# Fitting a minibinder to a helical face of GD19602

How can a small protein cover an oily patch while accommodating the charges around it? That was the problem posed by this site on GD19602, a protein from Acalyptratae flies. Its helices displayed leucines, alanines and a tryptophan, bordered by both acidic and basic side chains. All structures and binding outcomes here came from computation, and none was measured.

Target sequence: MSQKTERPVLSGQRIKTRKRDEREKYDPTGFRDAVIAGLEKTEGDLEQISKYLDSAGNKLDYRRYGEVLFDILIAGGLLVPGGSISQDGEKPRTSYCIFDAPESMESMRNHEQVFVKLIRRYKYLEKMFEEEMGKVLLFVKGFTPSERIKLARMTALWLGKF

Starting binder: MSDELREHVERALEFIRENKEENPEVVKAVVLDYLERKQKEAKRRGKKRIFRRLKKIIRILRDDKEFVILVAEEVFERILEA

Folding the sequences together gives this model.
Amino acid sequence: MSQKTERPVLSGQRIKTRKRDEREKYDPTGFRDAVIAGLEKTEGDLEQISKYLDSAGNKLDYRRYGEVLFDILIAGGLLVPGGSISQDGEKPRTSYCIFDAPESMESMRNHEQVFVKLIRRYKYLEKMFEEEMGKVLLFVKGFTPSERIKLARMTALWLGKF
Amino acid sequence: MSDELREHVERALEFIRENKEENPEVVKAVVLDYLERKQKEAKRRGKKRIFRRLKKIIRILRDDKEFVILVAEEVFERILEA
Repeated sequence: MSQKTERPVLSGQRIKTRKRDEREKYDPTGFRDAVIAGLEKTEGDLEQISKYLDSAGNKLDYRRYGEVLFDILIAGGLLVPGGSISQDGEKPRTSYCIFDAPESMESMRNHEQVFVKLIRRYKYLEKMFEEEMGKVLLFVKGFTPSERIKLARMTALWLGKF
Repeated sequence: MSDELREHVERALEFIRENKEENPEVVKAVVLDYLERKQKEAKRRGKKRIFRRLKKIIRILRDDKEFVILVAEEVFERILEA
């Protein structure tokens, strides 16, 4: 796991200053920062979070960055795109995620409803959520005991009824 | 849920809690066996989404002894809440 994470170098072609703006091609960091900024404006109210995510999908490319979206909603921006835990303490984070929520099953059910509503609006996200959940679970040994409890509760909810 | 099913789940949860520190491999084997039976049931009933979720979870749980036990406890507690 590296100390800092920057945007990945694009494709096998050399990247030159004269090429098209890379943000249109692949910019997971820009997507991440926009989502985190939007979540911070909700001040943690899950109903407002659901409303923001609903409207933001008209402007942000969830189809391309759905895995980044779910990393944010689970871990608050702690994960590096591509599946490791970030060591860069200066990257923007949000506490409006599962890892920083209360551990109670009630809290986990409330966060599950955010995912349910989001996937109801953007059905293509369901497969992406299931893939990302699987990837997050592969890193479970790198999480704190509290984070593992929250993941276990979300896993149990996921196994029961989404 | 029937009283009989509730009692069975309660005994399963008690077994996990009483044995997880001294016999984690036994608890893991019992939990994985239970999940595999549920996976086969989902396949027989045509529950494709549940089947795929169980398949993925079982694969991950084989690789982490502590997490499989934690997940099992949460699953059984959720069953008792229904």

The 82-residue binder met the target mainly through its helices 3 and 4. Each step made one swap in the incumbent, the best design up to that point. Below, residues numbered above 100 belong to the target, and all others to the binder.

## 1. L70A

L70A scored far below the starting design. On helix 4, L70 had rested against the target's R148, I149 and A152, whereas the alanine variant could not be placed reliably. A lone methyl group probably left too much of that surface uncovered.

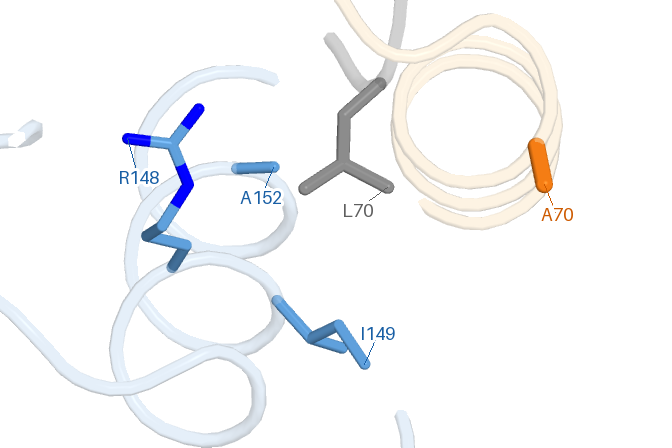
L70A laid onto the earlier pose near R148, I149 and A152, with the old side chain gray, the new one orange and target residues blue. Throughout, dashed lines are the polar contacts of just the one model drawn; the text counts only contacts that most of the models share.

## 2. D63E

With D63E, the ranking was essentially unchanged, and the incumbent stayed. Both acids only grazed the target's K141 from helix 3, so the extra methylene apparently had little to offer.

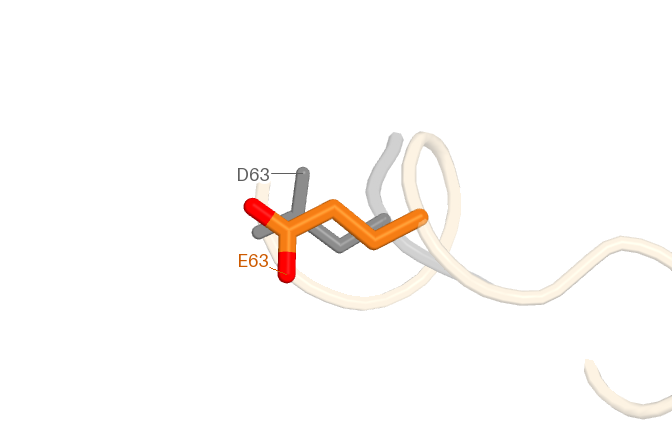
D63E, with no target residue close enough to be drawn.

## 3. V75I

V75I scored about level with the incumbent and was not kept. Valine on helix 4 had touched the target's A156, and isoleucine reached L159 as well. There seemed to be room for a larger branched side chain, but no clear reward.

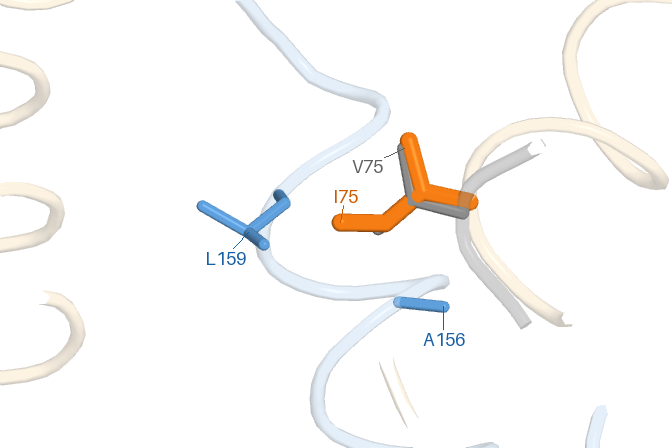
V75I beside target residues A156 and L159.

## 4. F67V

F67V ranked far worse. The phenylalanine on helix 4 had nestled among the target's L137, V140, L151 and A152, and without it no dependable pose emerged. Valine was also nonpolar, but presumably too short to span this cluster.

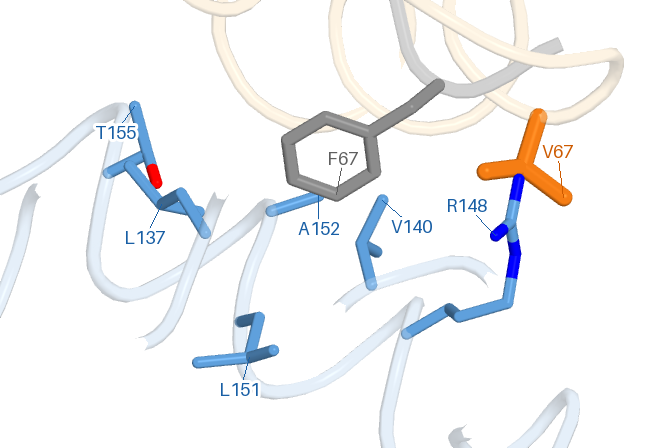
F67V laid onto the earlier pose among target residues L137, V140, L151 and A152.

## 5. F67A

The modelled interaction became far weaker with F67A. Alanine offered the same cluster even less surface, and the pose was again uncertain. Together, the two swaps suggested that this position needed hydrophobic bulk.

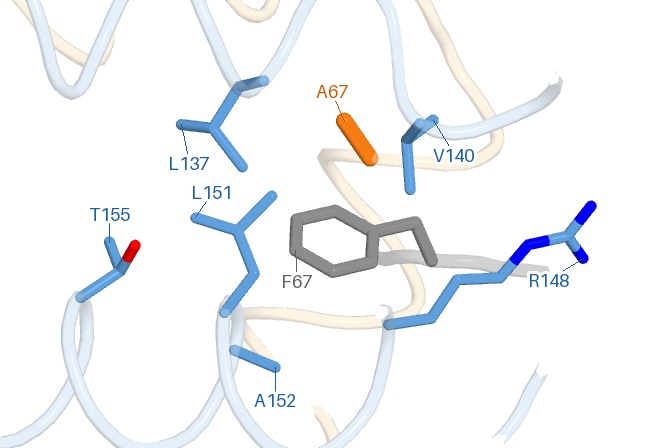
F67A with target residues L137, V140, L151 and A152.

## 6. E81I

E81I ranked lower than the incumbent. Near the end of helix 4, E81 had formed a salt bridge with the target's R109. Isoleucine could not pair with that charge, which may explain why the variant lacked a trustworthy pose.

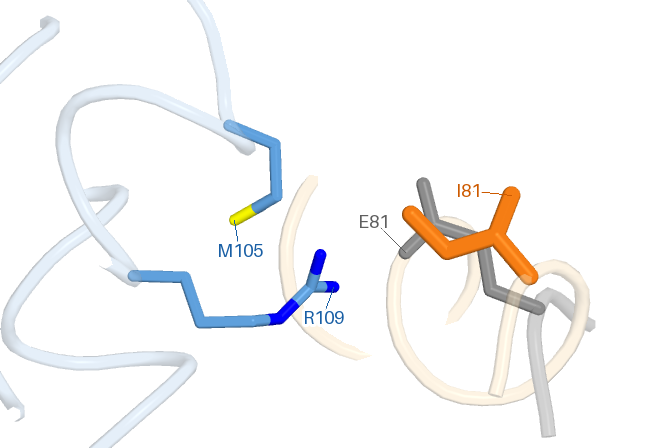
E81I near target residues M105 and R109.

## 7. I60V

I60V scored far above the starting design and became the incumbent. Isoleucine on helix 3 had pressed against the target's G134, L137 and L138, and valine retained the leucines while releasing the glycine. Elsewhere, binder K56 gained a salt bridge to E131 and D63 a backbone hydrogen bond with K141, although R49 lost its pairing with E126. Removing one carbon perhaps let the helix settle more comfortably.

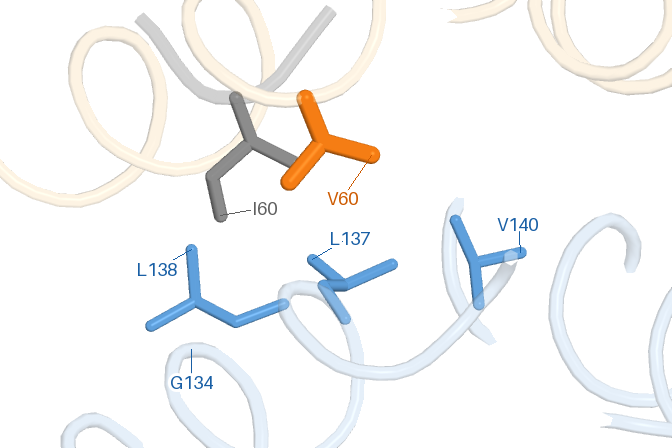
I60V with target residues G134, L137, L138 and V140.

## 8. E66Y

The modelled interaction got weaker with E66Y. Glutamate on helix 4 had only brushed the target's R148, and tyrosine found no lasting partner. Nearby, binder D64 lost its salt bridges to K141 and R148, and D63 its hydrogen bond. The swap may have disturbed this polar neighborhood.

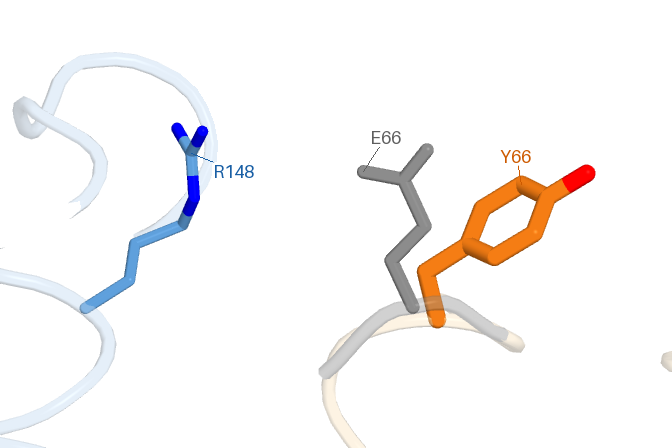
E66Y beside target residue R148.

## 9. E74W

E74W ranked far below the incumbent. On helix 4, E74 had lain along the target's R153 and formed a salt bridge with it. Tryptophan touched M105, A152 and R153 but could not balance the arginine's charge. Broader packing apparently did not repay that loss.

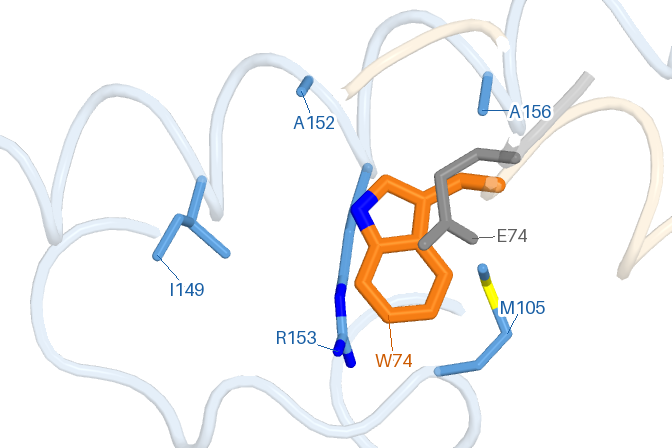
E74W with target residues M105, A152 and R153.

## 10. L70D

L70D scored much lower, leaving the incumbent in place. Leucine had been covering the target's I149 and A152, and the aspartate variant had no convincing pose. Even with R148 nearby, a short, charged group was probably a poor match for this nonpolar surface.

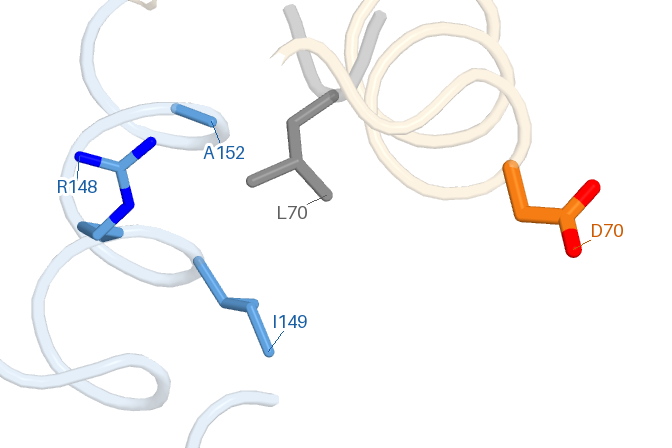
L70D laid onto the earlier pose near target residues R148, I149 and A152.

## 11. R78V

R78V ranked higher and joined I60V in the incumbent. The arginine on helix 4 had touched the target's L157 but also brought its positive charge close to R109. Valine removed that charge and fitted against M105, A156 and L157. Reduced repulsion and better packing could both have contributed.

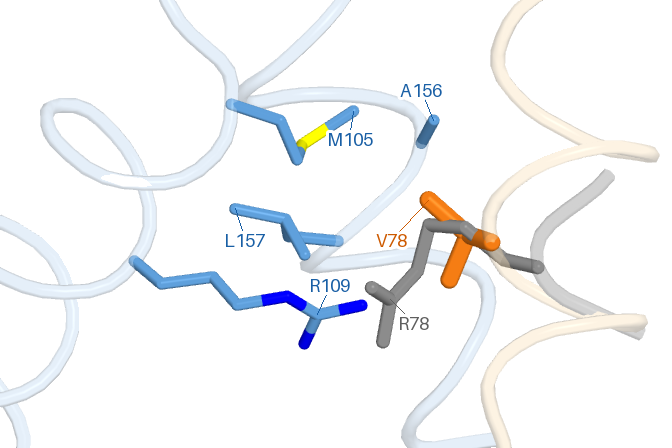
R78V with target residues M105, R109, A156 and L157.

## 12. L70T

With L70T, the modelled interaction grew far weaker. In this incumbent, leucine leaned on the target's R148, while the threonine variant could not be positioned with confidence. Like alanine and aspartate, threonine was smaller and less hydrophobic than leucine, the likely common cause.

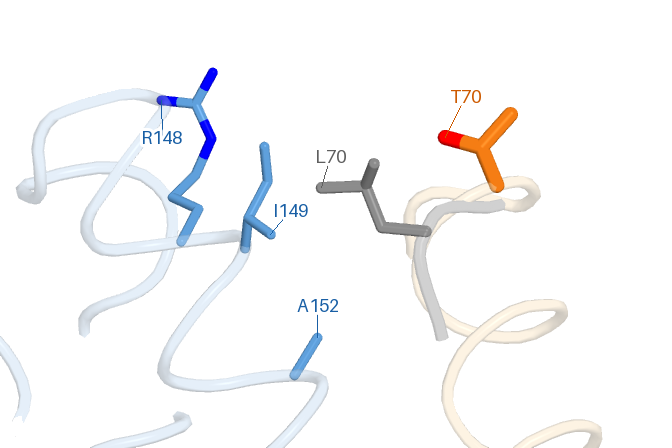
L70T near target residues R148, I149 and A152.

## 13. F15Y

F15Y scored above the incumbent and was carried forward with I60V and R78V. Neither ring made sustained contact with the target from helix 1. Elsewhere, binder K38 gained a hydrogen bond to the backbone of F162, R49 a salt bridge to E130, and R53 packing against E131. Any effect of the added hydroxyl was presumably indirect, and the contacts did not reveal how it arose.

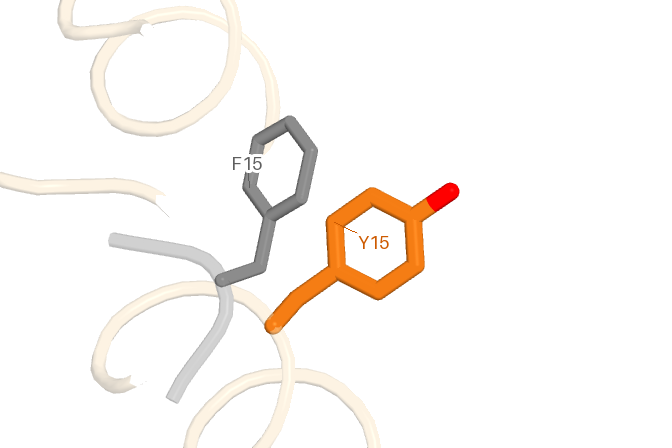
F15Y, with no target residue near enough to be shown.

## 14. R49K

R49K ranked far worse. From helix 3, arginine had paired with the target's E126 and E130 and rested on K127. Lysine kept only the E126 bridge, and binder R53 also let go of E131. The charge was conserved, so arginine's broad guanidinium group probably mattered for engaging neighboring acids together.

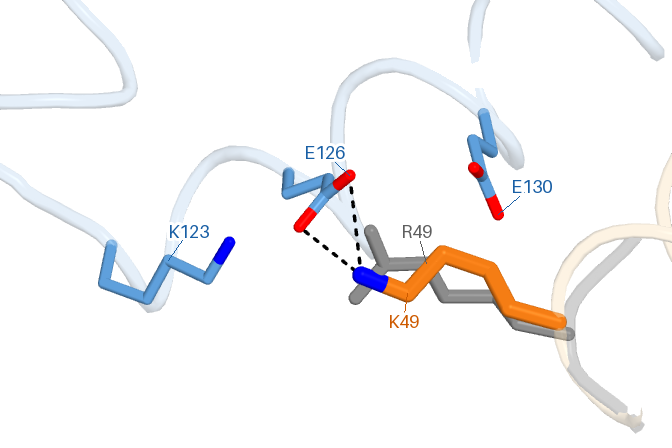
R49K, with the old binder laid onto the new pose, near target residues K123, E126 and E130.

## 15. R53G

R53G scored far below the incumbent. This helix 3 arginine had formed salt bridges with the target's E130 and E131 while lying against W158 and F162. Glycine managed only a faint touch on W158. The swap removed charge and packing at once, and may also have loosened the helix.

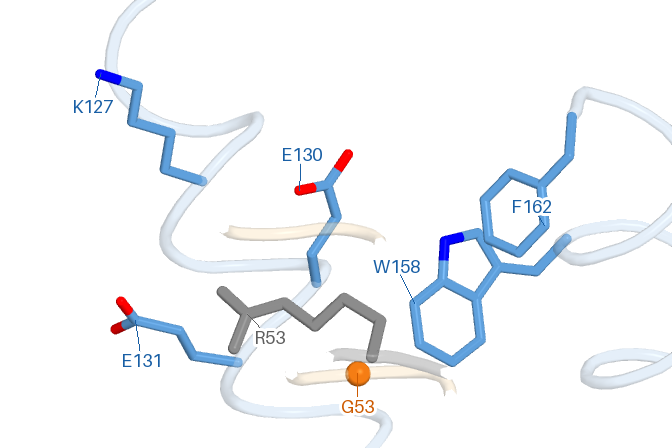
R53G with target residues E130, E131, W158 and F162.

## 16. E66A

E66A ranked much lower and was not kept. Glutamate's marginal contact with the target's R148 disappeared, as did the binder's R53 contacts with E131 and V71 packing on T155. So slight a local contact did not readily explain so large a drop. Since tyrosine had also ranked lower, the negative charge near R148 may have helped.

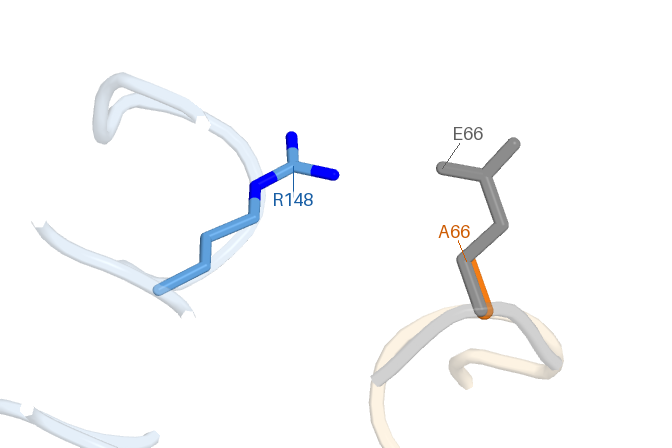
E66A beside target residue R148.

## The resulting design

The best design combined F15Y, I60V and R78V. It ranked far above the start, and its interface was predicted with confidence.

Final binder: MSDELREHVERALEYIRENKEENPEVVKAVVLDYLERKQKEAKRRGKKRIFRRLKKIIRVLRDDKEFVILVAEEVFEVILEA

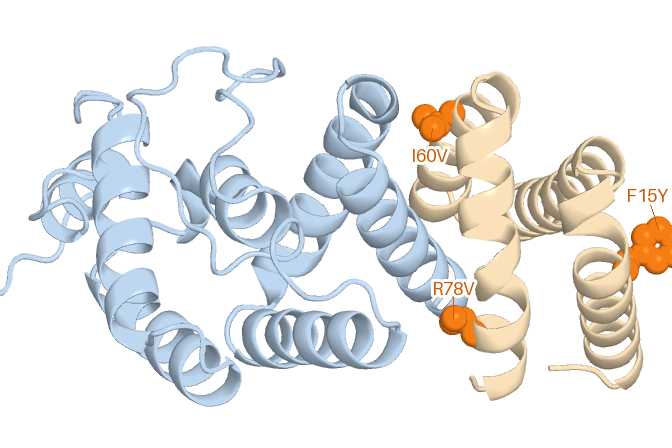
The whole final complex, with the target pale blue, the binder pale orange and side chains that differ from the start as orange spheres.

## What this target wants from a binder

The predictions favored a hydrophobic center with side chains of well-matched size. Binder F67 needed its bulk against the target's L137, V140, L151 and A152, and position 70 did best with leucine beside R148 and I149. Valine was preferred to isoleucine at 60 and to arginine at 78, while 75 accepted valine or isoleucine. I57 and V71 also contributed nonpolar contacts but were not varied.

Around that center, the models favored complementary charges: arginines at binder positions 49 and 53 facing the target's E126, E130 and E131, and glutamates at 74 and 81 facing R153 and R109. Glutamate at 66 and tyrosine at 15 were also preferred, for less certain reasons.

The predictions argued against shrinking the side chains at 67 and 70, trading salt bridges for hydrophobic contact, placing positive charge beside the target's R109, and assuming that lysine could stand in for R49.